# Designing a nanobody against an RloB domain-containing protein

The target was an RloB domain-containing protein from Sphingomonadales, possibly a single domain of it: MKRSRDTRSIQRRKASREPRQFLLIVCEGESTEPAYFAHYRRKLRLANVGIDICGAECGSDPKSVVKYAEARFKKDPSIDKCFCVIDRDRHLTDNFQGAISSGKSINNLYKNRDFIVHVSDPCIEYWFILHFQYTRTPFTESGQKSRGGCAVDKLVSLWPEYRKNLPDIGLSLEPRSAQARTNAIKALRDAETTSEPNPSTSLHLLIQELERMAARNNADAA

The starting nanobody, numbered sequentially rather than by an antibody scheme, was: EVQLVESGGGLVQPGGSLRLSCAASGGTLSSSSMGWFRQAPGKEREFVAAIEWSGGRTAYADSVKGRFTISADNSKNTAYLQMNSLKPEDTAVYYCAKFWSAWQFDWGQGTLVTVSS

In silico complex, binder last:
């Protein structure tokens, strides 16, 4: 290769790094999750957040989502943080728990970079429910309806305009965000105390990171 | 992989104070919660307090609100539990935890707090 006669381009090398971290969010769901996070990215003006959808090539199970995310994370060292977003819903327990274990292993390999698997049990709609009320009552299958379907029904009862493709979900929920984050912490503590993860979510931690990044970007601009 | 080490437990009189520390090593704490749970003899483990590592939001059990304060020092990878106005009912082994979800908890070994005359 050539050392080559060219002097090394400073632009190509990026002689100094931007101080801002890059976050990649990898979504299991195809419509609701990407739209929710894209709205947050736009609202908070976060140029340093990418959103990938784990599409047909990677499969739809939790292990496949984590494997896809790891490939992106490994290939691109400019990604400082990678967050997989998965629902517990109807996935096989071994696959789901395998995804959790794999995420921990990946995170341990990359000590200066974060690889985190965020879970909503049964699904992201439980995170939306927490914007309207606190509940720890388990979602159970009912007739032909999954636990996730029951969570959607509960959400619609609290928020009749909701549908999976609703534009501006983030804008609609923003006024309730602080309460939702408090509710999510409370739900996690109760899940541990009772050994019952249904329902719970870690999405409040993801949202906190987006807000931290926005605050950091604003401070740097000042 | 994260290792959590509690310290600061001991014997204290009712009305006294203690400060527990939980030092974390072997991993990153960003994007997680840190907290304390406690277990008294013959009782089930119960939640005490938690703090979101990156944003500082806190949560407390009703039984300790106003008496206990959780805080974090990111430069030392350490969370603290300041326990004031201690009562005999606060006697327990206090466990530090790092967690993201109901599926991912890492636990310390525990530190004993005894409140008695």
């Amino acid at each position: 290769m050539k050392r080559s006669r060219d002097t090394r381009s400073i632009q190509r090398r990026k002689a100094s790094r931007e101080p801002r971290q890059f976050l990649l969010i990898v979504c299991e769901g195809e419509s609701t999750e990407p739209a929710y996070f894209a709205h947050y990215r736009r609202k908070l003006r976060l140029a340093n957040v990418g959103i990938d959808i784990c599409g047909a090539e990677c499969g739809s199970d939790p292990k496949s989502v984590v494997k896809y995310a790891e490939a992106r994370f490994k290939k691109d060292p400019s990604i400082d943080k990678c967050f997989c977003v998965i629902d517990r819903d109807r996935h096989l327990t071994d696959n789901f728990q395998g995804a959790i274990s794999s995420g921990k292993s990946i995170n341990n390999l990359y000590k200066n970079r974060d690889f985190i698997v965020h879970v909503s049990d049964p699904c992201i709609e439980y995170w939306f429910i927490l914007h309207f009320q606190y509940t720890r009552t388990p979602f159970t299958e009912s007739g032909q309806k999954s636990r996730g379907g029951c969570a959607v029904d509960k959400l619609v009862s609290l928020w009749p305009e909701y549908r999976k493709n609703l534009p501006d979900i983030g804008l609609s929920l923003e006024p309730r965000s602080a309460q939702a984050r408090t509710n999510a912490i409370k739900a996690l503590r109760d899940a541990e105390t009772t050994s019952e993860p249904n329902p719970s979510t870690s999405l409040h931690l993801l949202i906190q990171e987006l807000e931290r990044m926005a605050a950091r970007n604003n401070a740097d601009a000042a | 992989e994260v290792q959590l080490v509690e310290s600061g437990g001991g014997l204290v009189q009712p009305g006294g104070s203690l400060r527990l520390s939980c030092a974390a090593s072997g991993g990153t704490l960003s994007s997680s919660s840190m907290g304390w749970f406690r277990q008294a003899p013959g009782k089930e483990r119960e939640f005490v307090a938690a703090i979101e590592w990156s944003g500082g939001r806190t949560a407390y059990a009703d039984s300790v609100k106003g008496r206990f304060t959780i805080s974090a020092d990111n430069s030392k990878n350490t969370a603290y539990l300041q326990m004031n106005s201690l009562k005999p009912e606060d006697t327990a082994v206090y466990y530090c935890a790092k967690f993201w979800s109901a599926w991912q908890f890492d636990w310390g070994q525990g530190t004993l707090v005894t409140v008695s005359s």

All structures were computer-generated, and their binding was predicted rather than measured.

Trial 1. With S32→Q in place, the binder was predicted to underperform the running best, at this point the starting design. The CDR1 serine had only grazed target L205. Glutamine is longer and may have lacked room, but the variant had no reliable pose in which to check this.

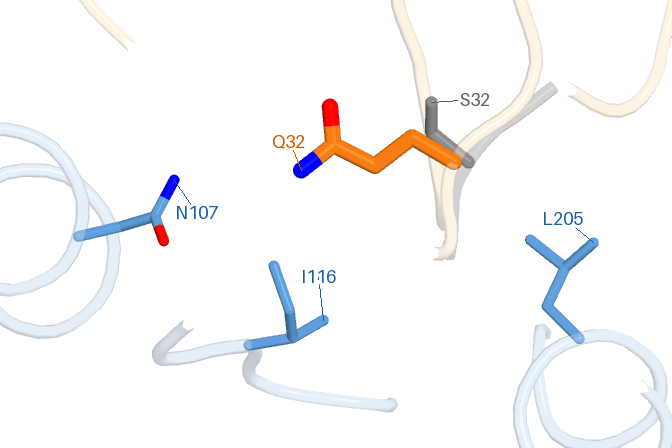
S32→Q near target N107, I116 and L205, with the old side chain in gray, the new one in orange and target residues in blue. Only one of the repeated predictions is pictured each time, with dashes for its possible hydrogen bonds; the text goes by what most predictions agree on, which may be fewer bonds.

Trial 2. When G56→L was made in CDR2, the binder was expected to bind less well. The glycine had no consistent target contact, and the variant could not be placed with confidence. Glycine permits backbone angles that leucine resists, so it may have mattered for loop shape.

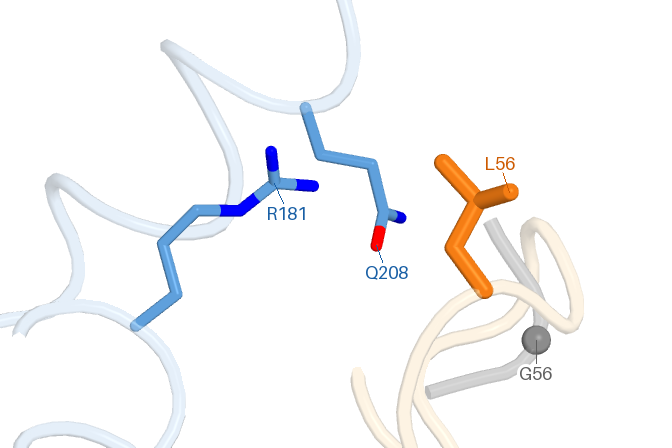
G56→L near target R181 and Q208, with the variant overlaid on the earlier design's pose.

Trial 3. Variant W103→Y was modelled as an improved binder and became the running best. The CDR3 tryptophan had nestled against target R88, F96, V119, D121 and P197. Tyrosine kept all five contacts and added a hydrogen bond to D121, although binder E52 lost its packing against target Q208. A ring carrying a hydroxyl seemed well suited to a site with both nonpolar and charged residues.

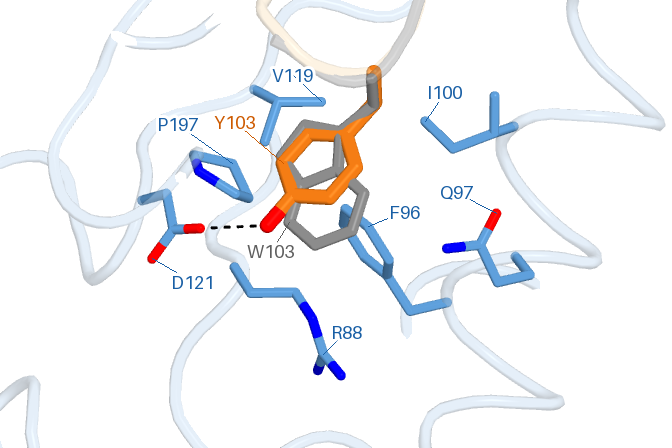
W103→Y among target R88, F96, V119, D121 and P197.

Trial 4. Given S101→L, the variant was expected to fall far short of the running best. The CDR3 serine had brushed target V119, L188 and S202. Leucine packed against the last two, but the pose shifted. Binder F47 and W100 gained contacts, while binder S30 lost its hydrogen bonds to target K81 and D114, and binder S31 left target F83. The extra bulk probably levered CDR1 out of place.

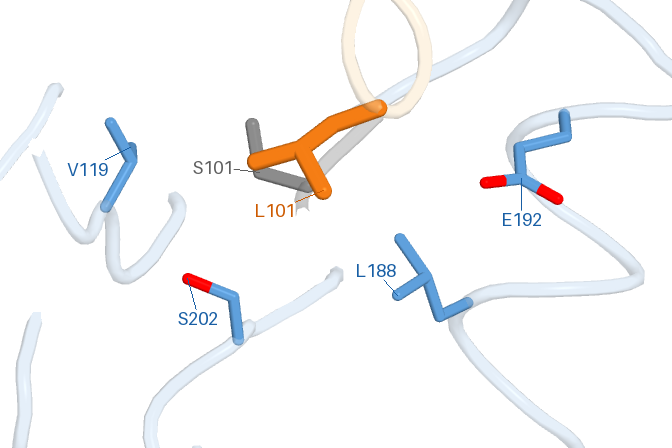
S101→L beside target V119, L188 and S202.

Trial 5. Adding E52→D/W100→T to the running best tightened its predicted grip, and both changes were carried forward. In CDR2, the shorter aspartate kept the glutamate's contact with target L205 and also packed against and hydrogen-bonded to target Q208. In CDR3, threonine traded tryptophan's packing on target I116 for light contact with several residues. Binder S31 gained hydrogen bonds to target H118 and the L205 backbone, and binder S101 settled against target V119. The smaller side chains may have allowed a closer fit, but neither change was tested alone.

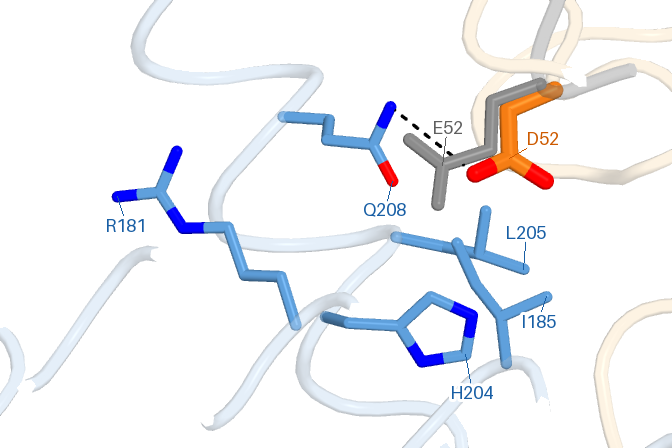
E52→D near target I185, L205 and Q208.

Trial 6. With F105→Y in CDR3, the binder appeared weaker than the running best in the prediction. Both rings lay against target E192, and the variant gained a hydrogen bond from the backbone of binder T100 to target S202. These contacts did not explain the decline, though the added hydroxyl made no hydrogen bond to the target.

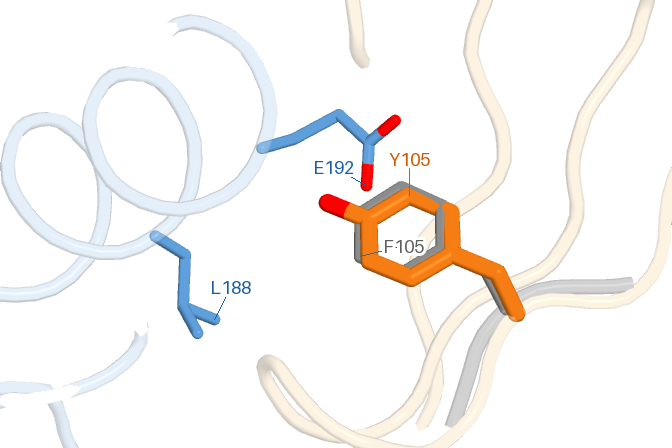
F105→Y beside target L188 and E192.

Trial 7. Once S30→G was made, the binder was predicted to hold the target less well. The CDR1 serine had hydrogen-bonded to target K81 and D114, whereas glycine merely skimmed D114. The bond from binder S31 to target H118 also vanished, as did packing by binder T28 and R57. A hydroxyl can both donate and accept hydrogen bonds, which probably suited a spot between opposite charges.

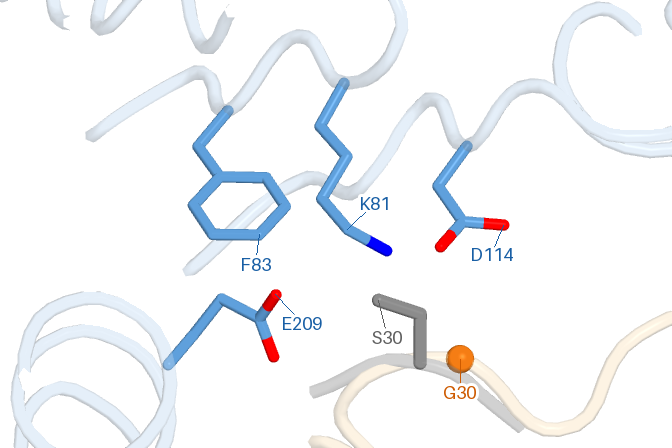
S30→G near target K81 and D114.

Trial 8. Variant R57→H came out as a stronger binder in the model and became the running best. The CDR2 arginine had packed against target R181 and I185, putting its positive charge close to that of R181. Histidine, mostly uncharged at neutral pH, hydrogen-bonded to R181 and packed against it and target Q208. Binder D52 gained contact with I185, and the backbone of binder G55 bonded to Q208. Exchanging repulsion for a hydrogen bond was the likely benefit.

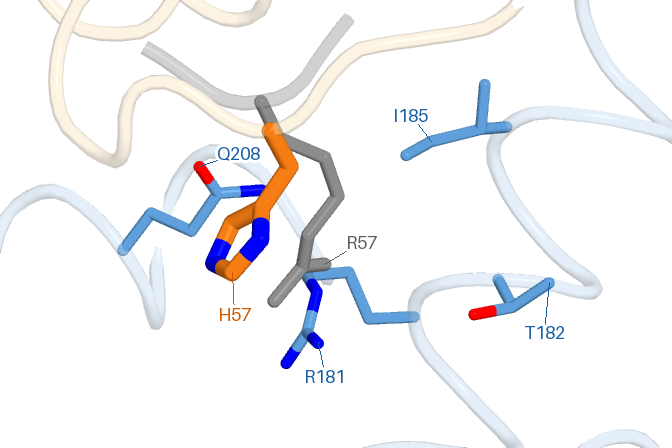
R57→H near target R181, I185 and Q208.

Trial 9. Given S31→G, the variant was expected to trail the running best. This CDR1 serine had rested against target F83 while hydrogen-bonding to target H118 and the L205 backbone. Glycine kept only glancing contacts. Binder T100 gained packing on target I116, but that apparently could not make up for the missing hydroxyl.

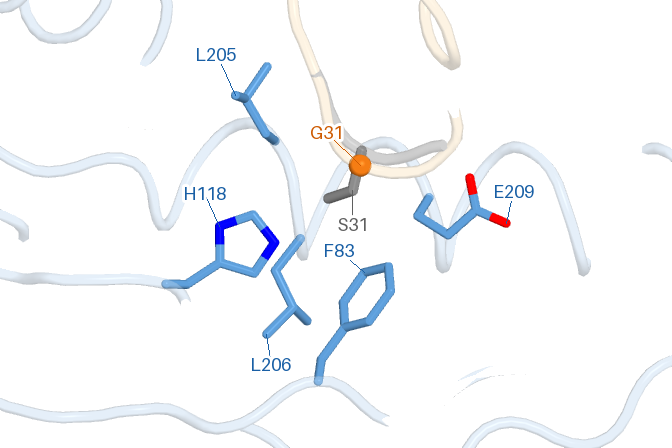
S31→G among target F83, H118 and L205.

Trial 10. Putting D106→E into the running best left its predicted grip about the same, and aspartate was retained. The CDR3 aspartate had formed a salt bridge with target K104, which the longer glutamate hardly reached. The similar outcome suggested that this bridge contributed little, or that a nearby negative charge was enough.

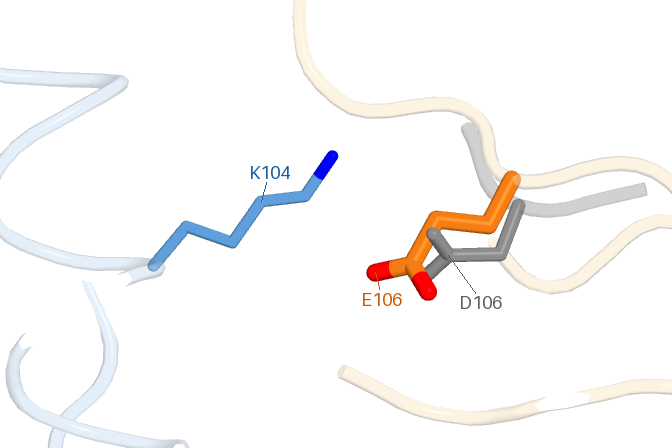
D106→E beside target K104.

Trial 11. With Y103→N in place, the binder was predicted to do far worse than the running best. Asparagine still touched target F96, but lost tyrosine's packing against target V119, D121 and P197 and its hydrogen bond to D121. Since both tryptophan and tyrosine had spanned this site, it appeared to need a large ring, and a short polar side chain could not substitute.

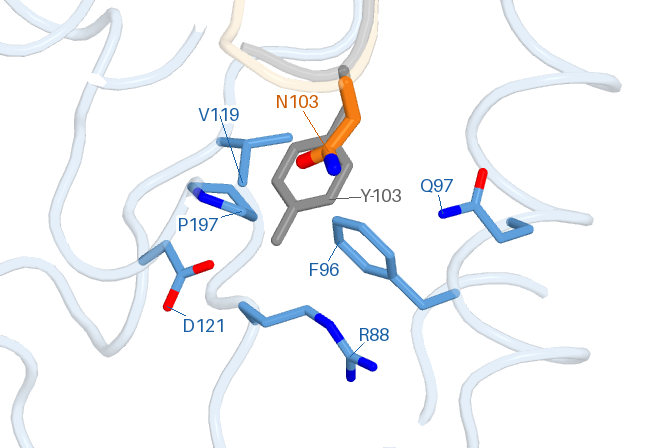
Y103→N among target F96, V119, D121 and P197.

Trial 12. When S30→D was made, the binder was expected to bind more weakly. In place of serine's two hydrogen bonds, aspartate formed salt bridges with target K81 and R212, but it also sat near the negative charges of target D114 and E209. On this mixed surface, the repulsion probably outweighed the new attraction.

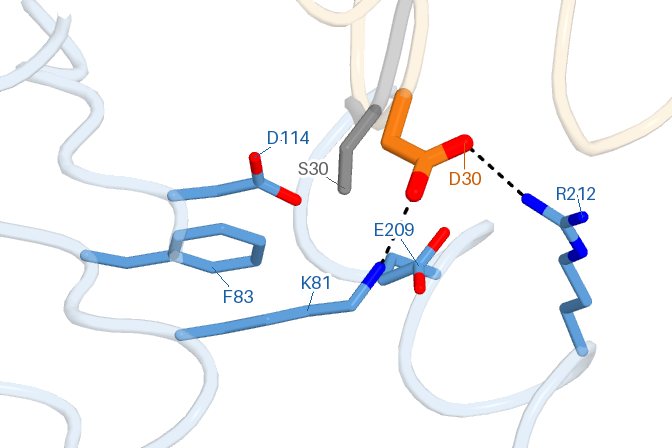
S30→D among target K81, D114, E209 and R212.

Trial 13. Variant S33→I was modelled as a severely compromised binder. The CDR1 serine had made only slight contact with target L205, and isoleucine packed against it. However, binder S31 lost both of its hydrogen bonds, and binder S30 stopped packing against target D114. As in trial 4, added bulk seemed to win a local contact by unseating CDR1.

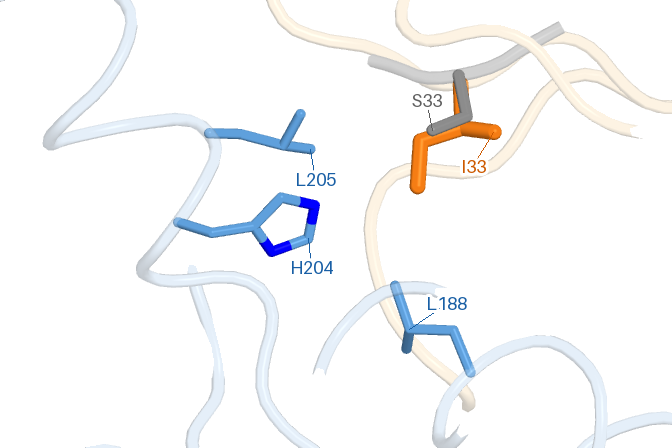
S33→I near target L188, H204 and L205.

Trial 14. Given S31→T, the variant was predicted to fall short of the running best. Threonine packed against target F83 and E209 but, despite its hydroxyl, made neither of serine's hydrogen bonds. In CDR2, binder D52 lost contact with target I185, and binder G55 and H57 lost their bonds to the target. Even one extra methyl group apparently disturbed the fit.

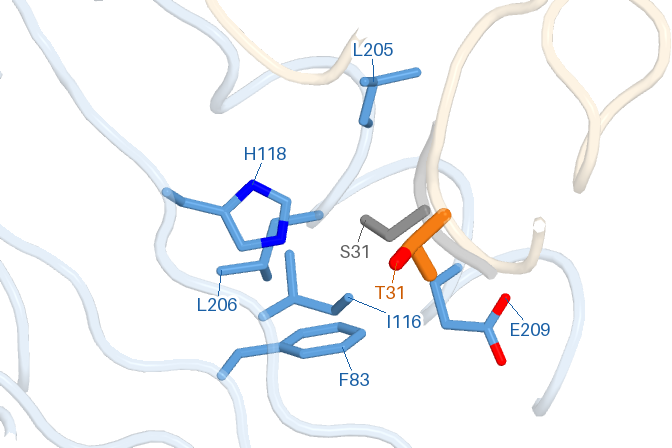
S31→T among target F83, H118, L205 and E209.

Trial 15. Introducing S31→L greatly loosened the predicted grip of the running best. Leucine packed broadly, against target K81, F83, D114, I116 and E209, but could not replace serine's hydrogen bonds. Binder S30 also lost its packing on D114, and binder G55 its bond to target Q208. Precise polar contacts seemed to matter more here than wider coverage.

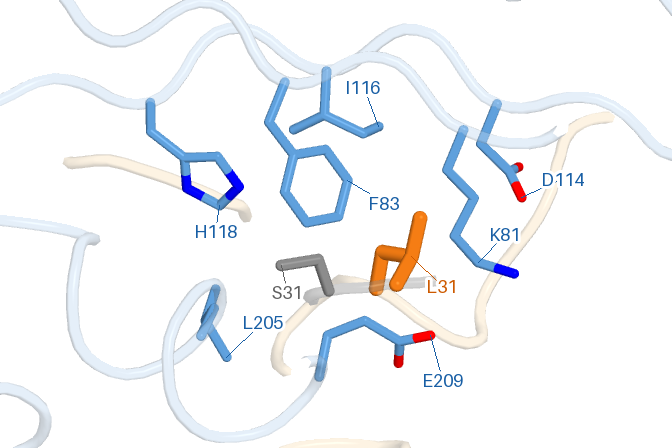
S31→L among target K81, F83, D114, I116 and E209.

Trial 16. With S30→R in place, the modelled binder lagged far behind the running best. Arginine formed a salt bridge with target D114, bonded to the target K111 backbone and packed against target N112. However, it brought a positive charge close to target K81, serine's former partner. Binder T28 lost its hold on D114, and binder S31 its bond to target H118. With either charge at position 30, attracting one neighbor apparently meant repelling another.

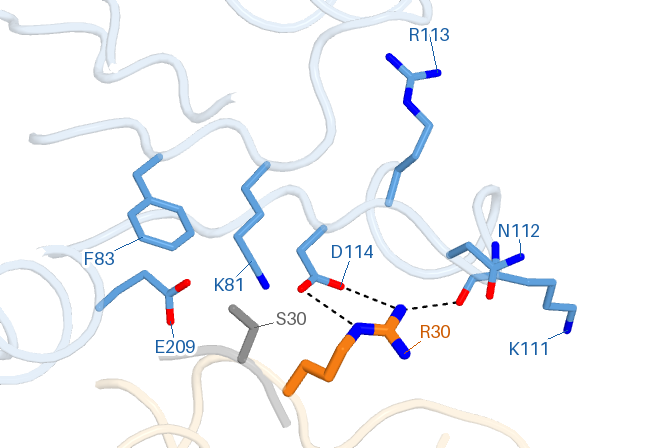
S30→R near target K81, K111, N112 and D114.

Trial 17. After S31→P, the binder was expected to bind less tightly. Proline packed against target F83, L205 and E209 without serine's hydrogen bonds. Binder S30 also gave up target K81 and D114 and bonded to E209 instead. Proline restricts the backbone and has no hydrogen-bond donor, which may explain why both positions lost their bonding partners.

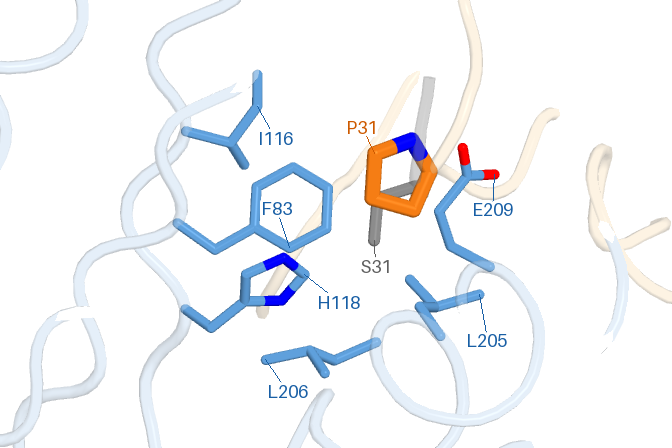
S31→P among target F83, H118, L205 and E209.

Trial 18. Variant F99→Y was predicted to be an improved binder and was kept. Both rings packed against target L188 from CDR3. Binder F37, in the framework, gained contact with target T193, and binder T100 with target I116. The hydroxyl made no hydrogen bond to the target, so a subtle repositioning was a possible but unproven cause.

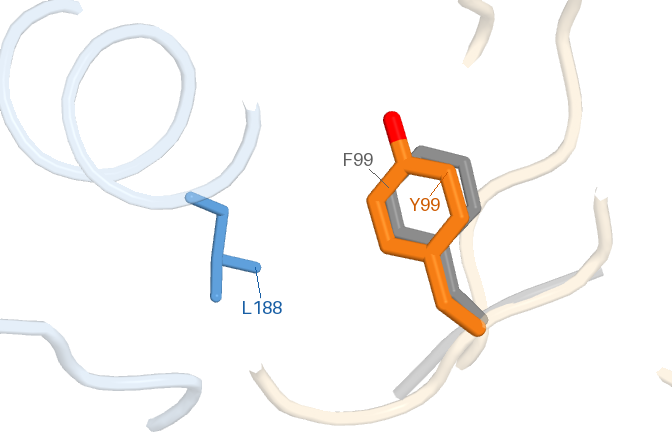
F99→Y beside target L188.

The best design overall carried E52→D/R57→H/F99→Y/W100→T/W103→Y. It had a confidently modelled interface and was predicted to bind far better than the starting nanobody.

Its sequence was: EVQLVESGGGLVQPGGSLRLSCAASGGTLSSSSMGWFRQAPGKEREFVAAIDWSGGHTAYADSVKGRFTISADNSKNTAYLQMNSLKPEDTAVYYCAKYTSAYQFDWGQGTLVTVSS

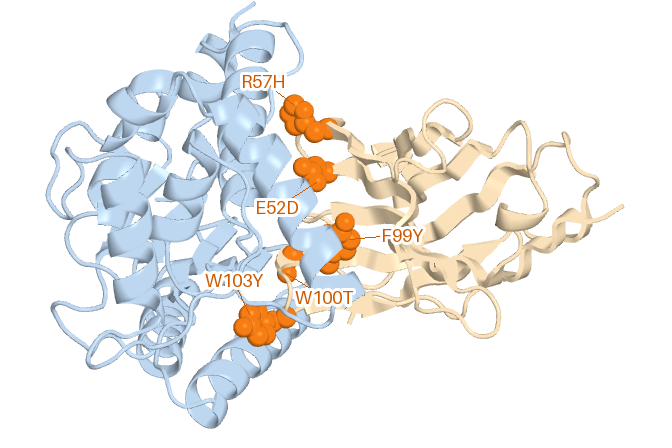
The final complex, with the target in pale blue, the binder in pale orange and side chains that differ from the start as orange spheres.

Against this target, the predictions favored small, neutral hydrogen-bonding side chains in CDR1. Serine was preferred at binder position 30, linking target K81 and D114, and at position 31, engaging target H118 and the L205 backbone. In CDR2, they favored histidine at 57 beside target R181, and aspartate at 52 beside target Q208, the latter tested only together with threonine at 100.

In CDR3, they favored a large ring at 103, best as tyrosine packed against target F96, V119 and P197 and bonded to D121. Tyrosine was also preferred at 99, against target L188, but phenylalanine at 105, against target E192. Either acidic residue served at 106. Binder framework residues F37, F47, Y60 and W107 also met the target helix bearing R189 and E192, but were never varied.

The predictions argued against extra bulk at binder positions 31, 32, 33, 56 and 101, against glycine at 30 or 31, and against charges placed beside like charges. New packing or salt bridges did not pay off when they cost CDR1 its hydrogen bonds.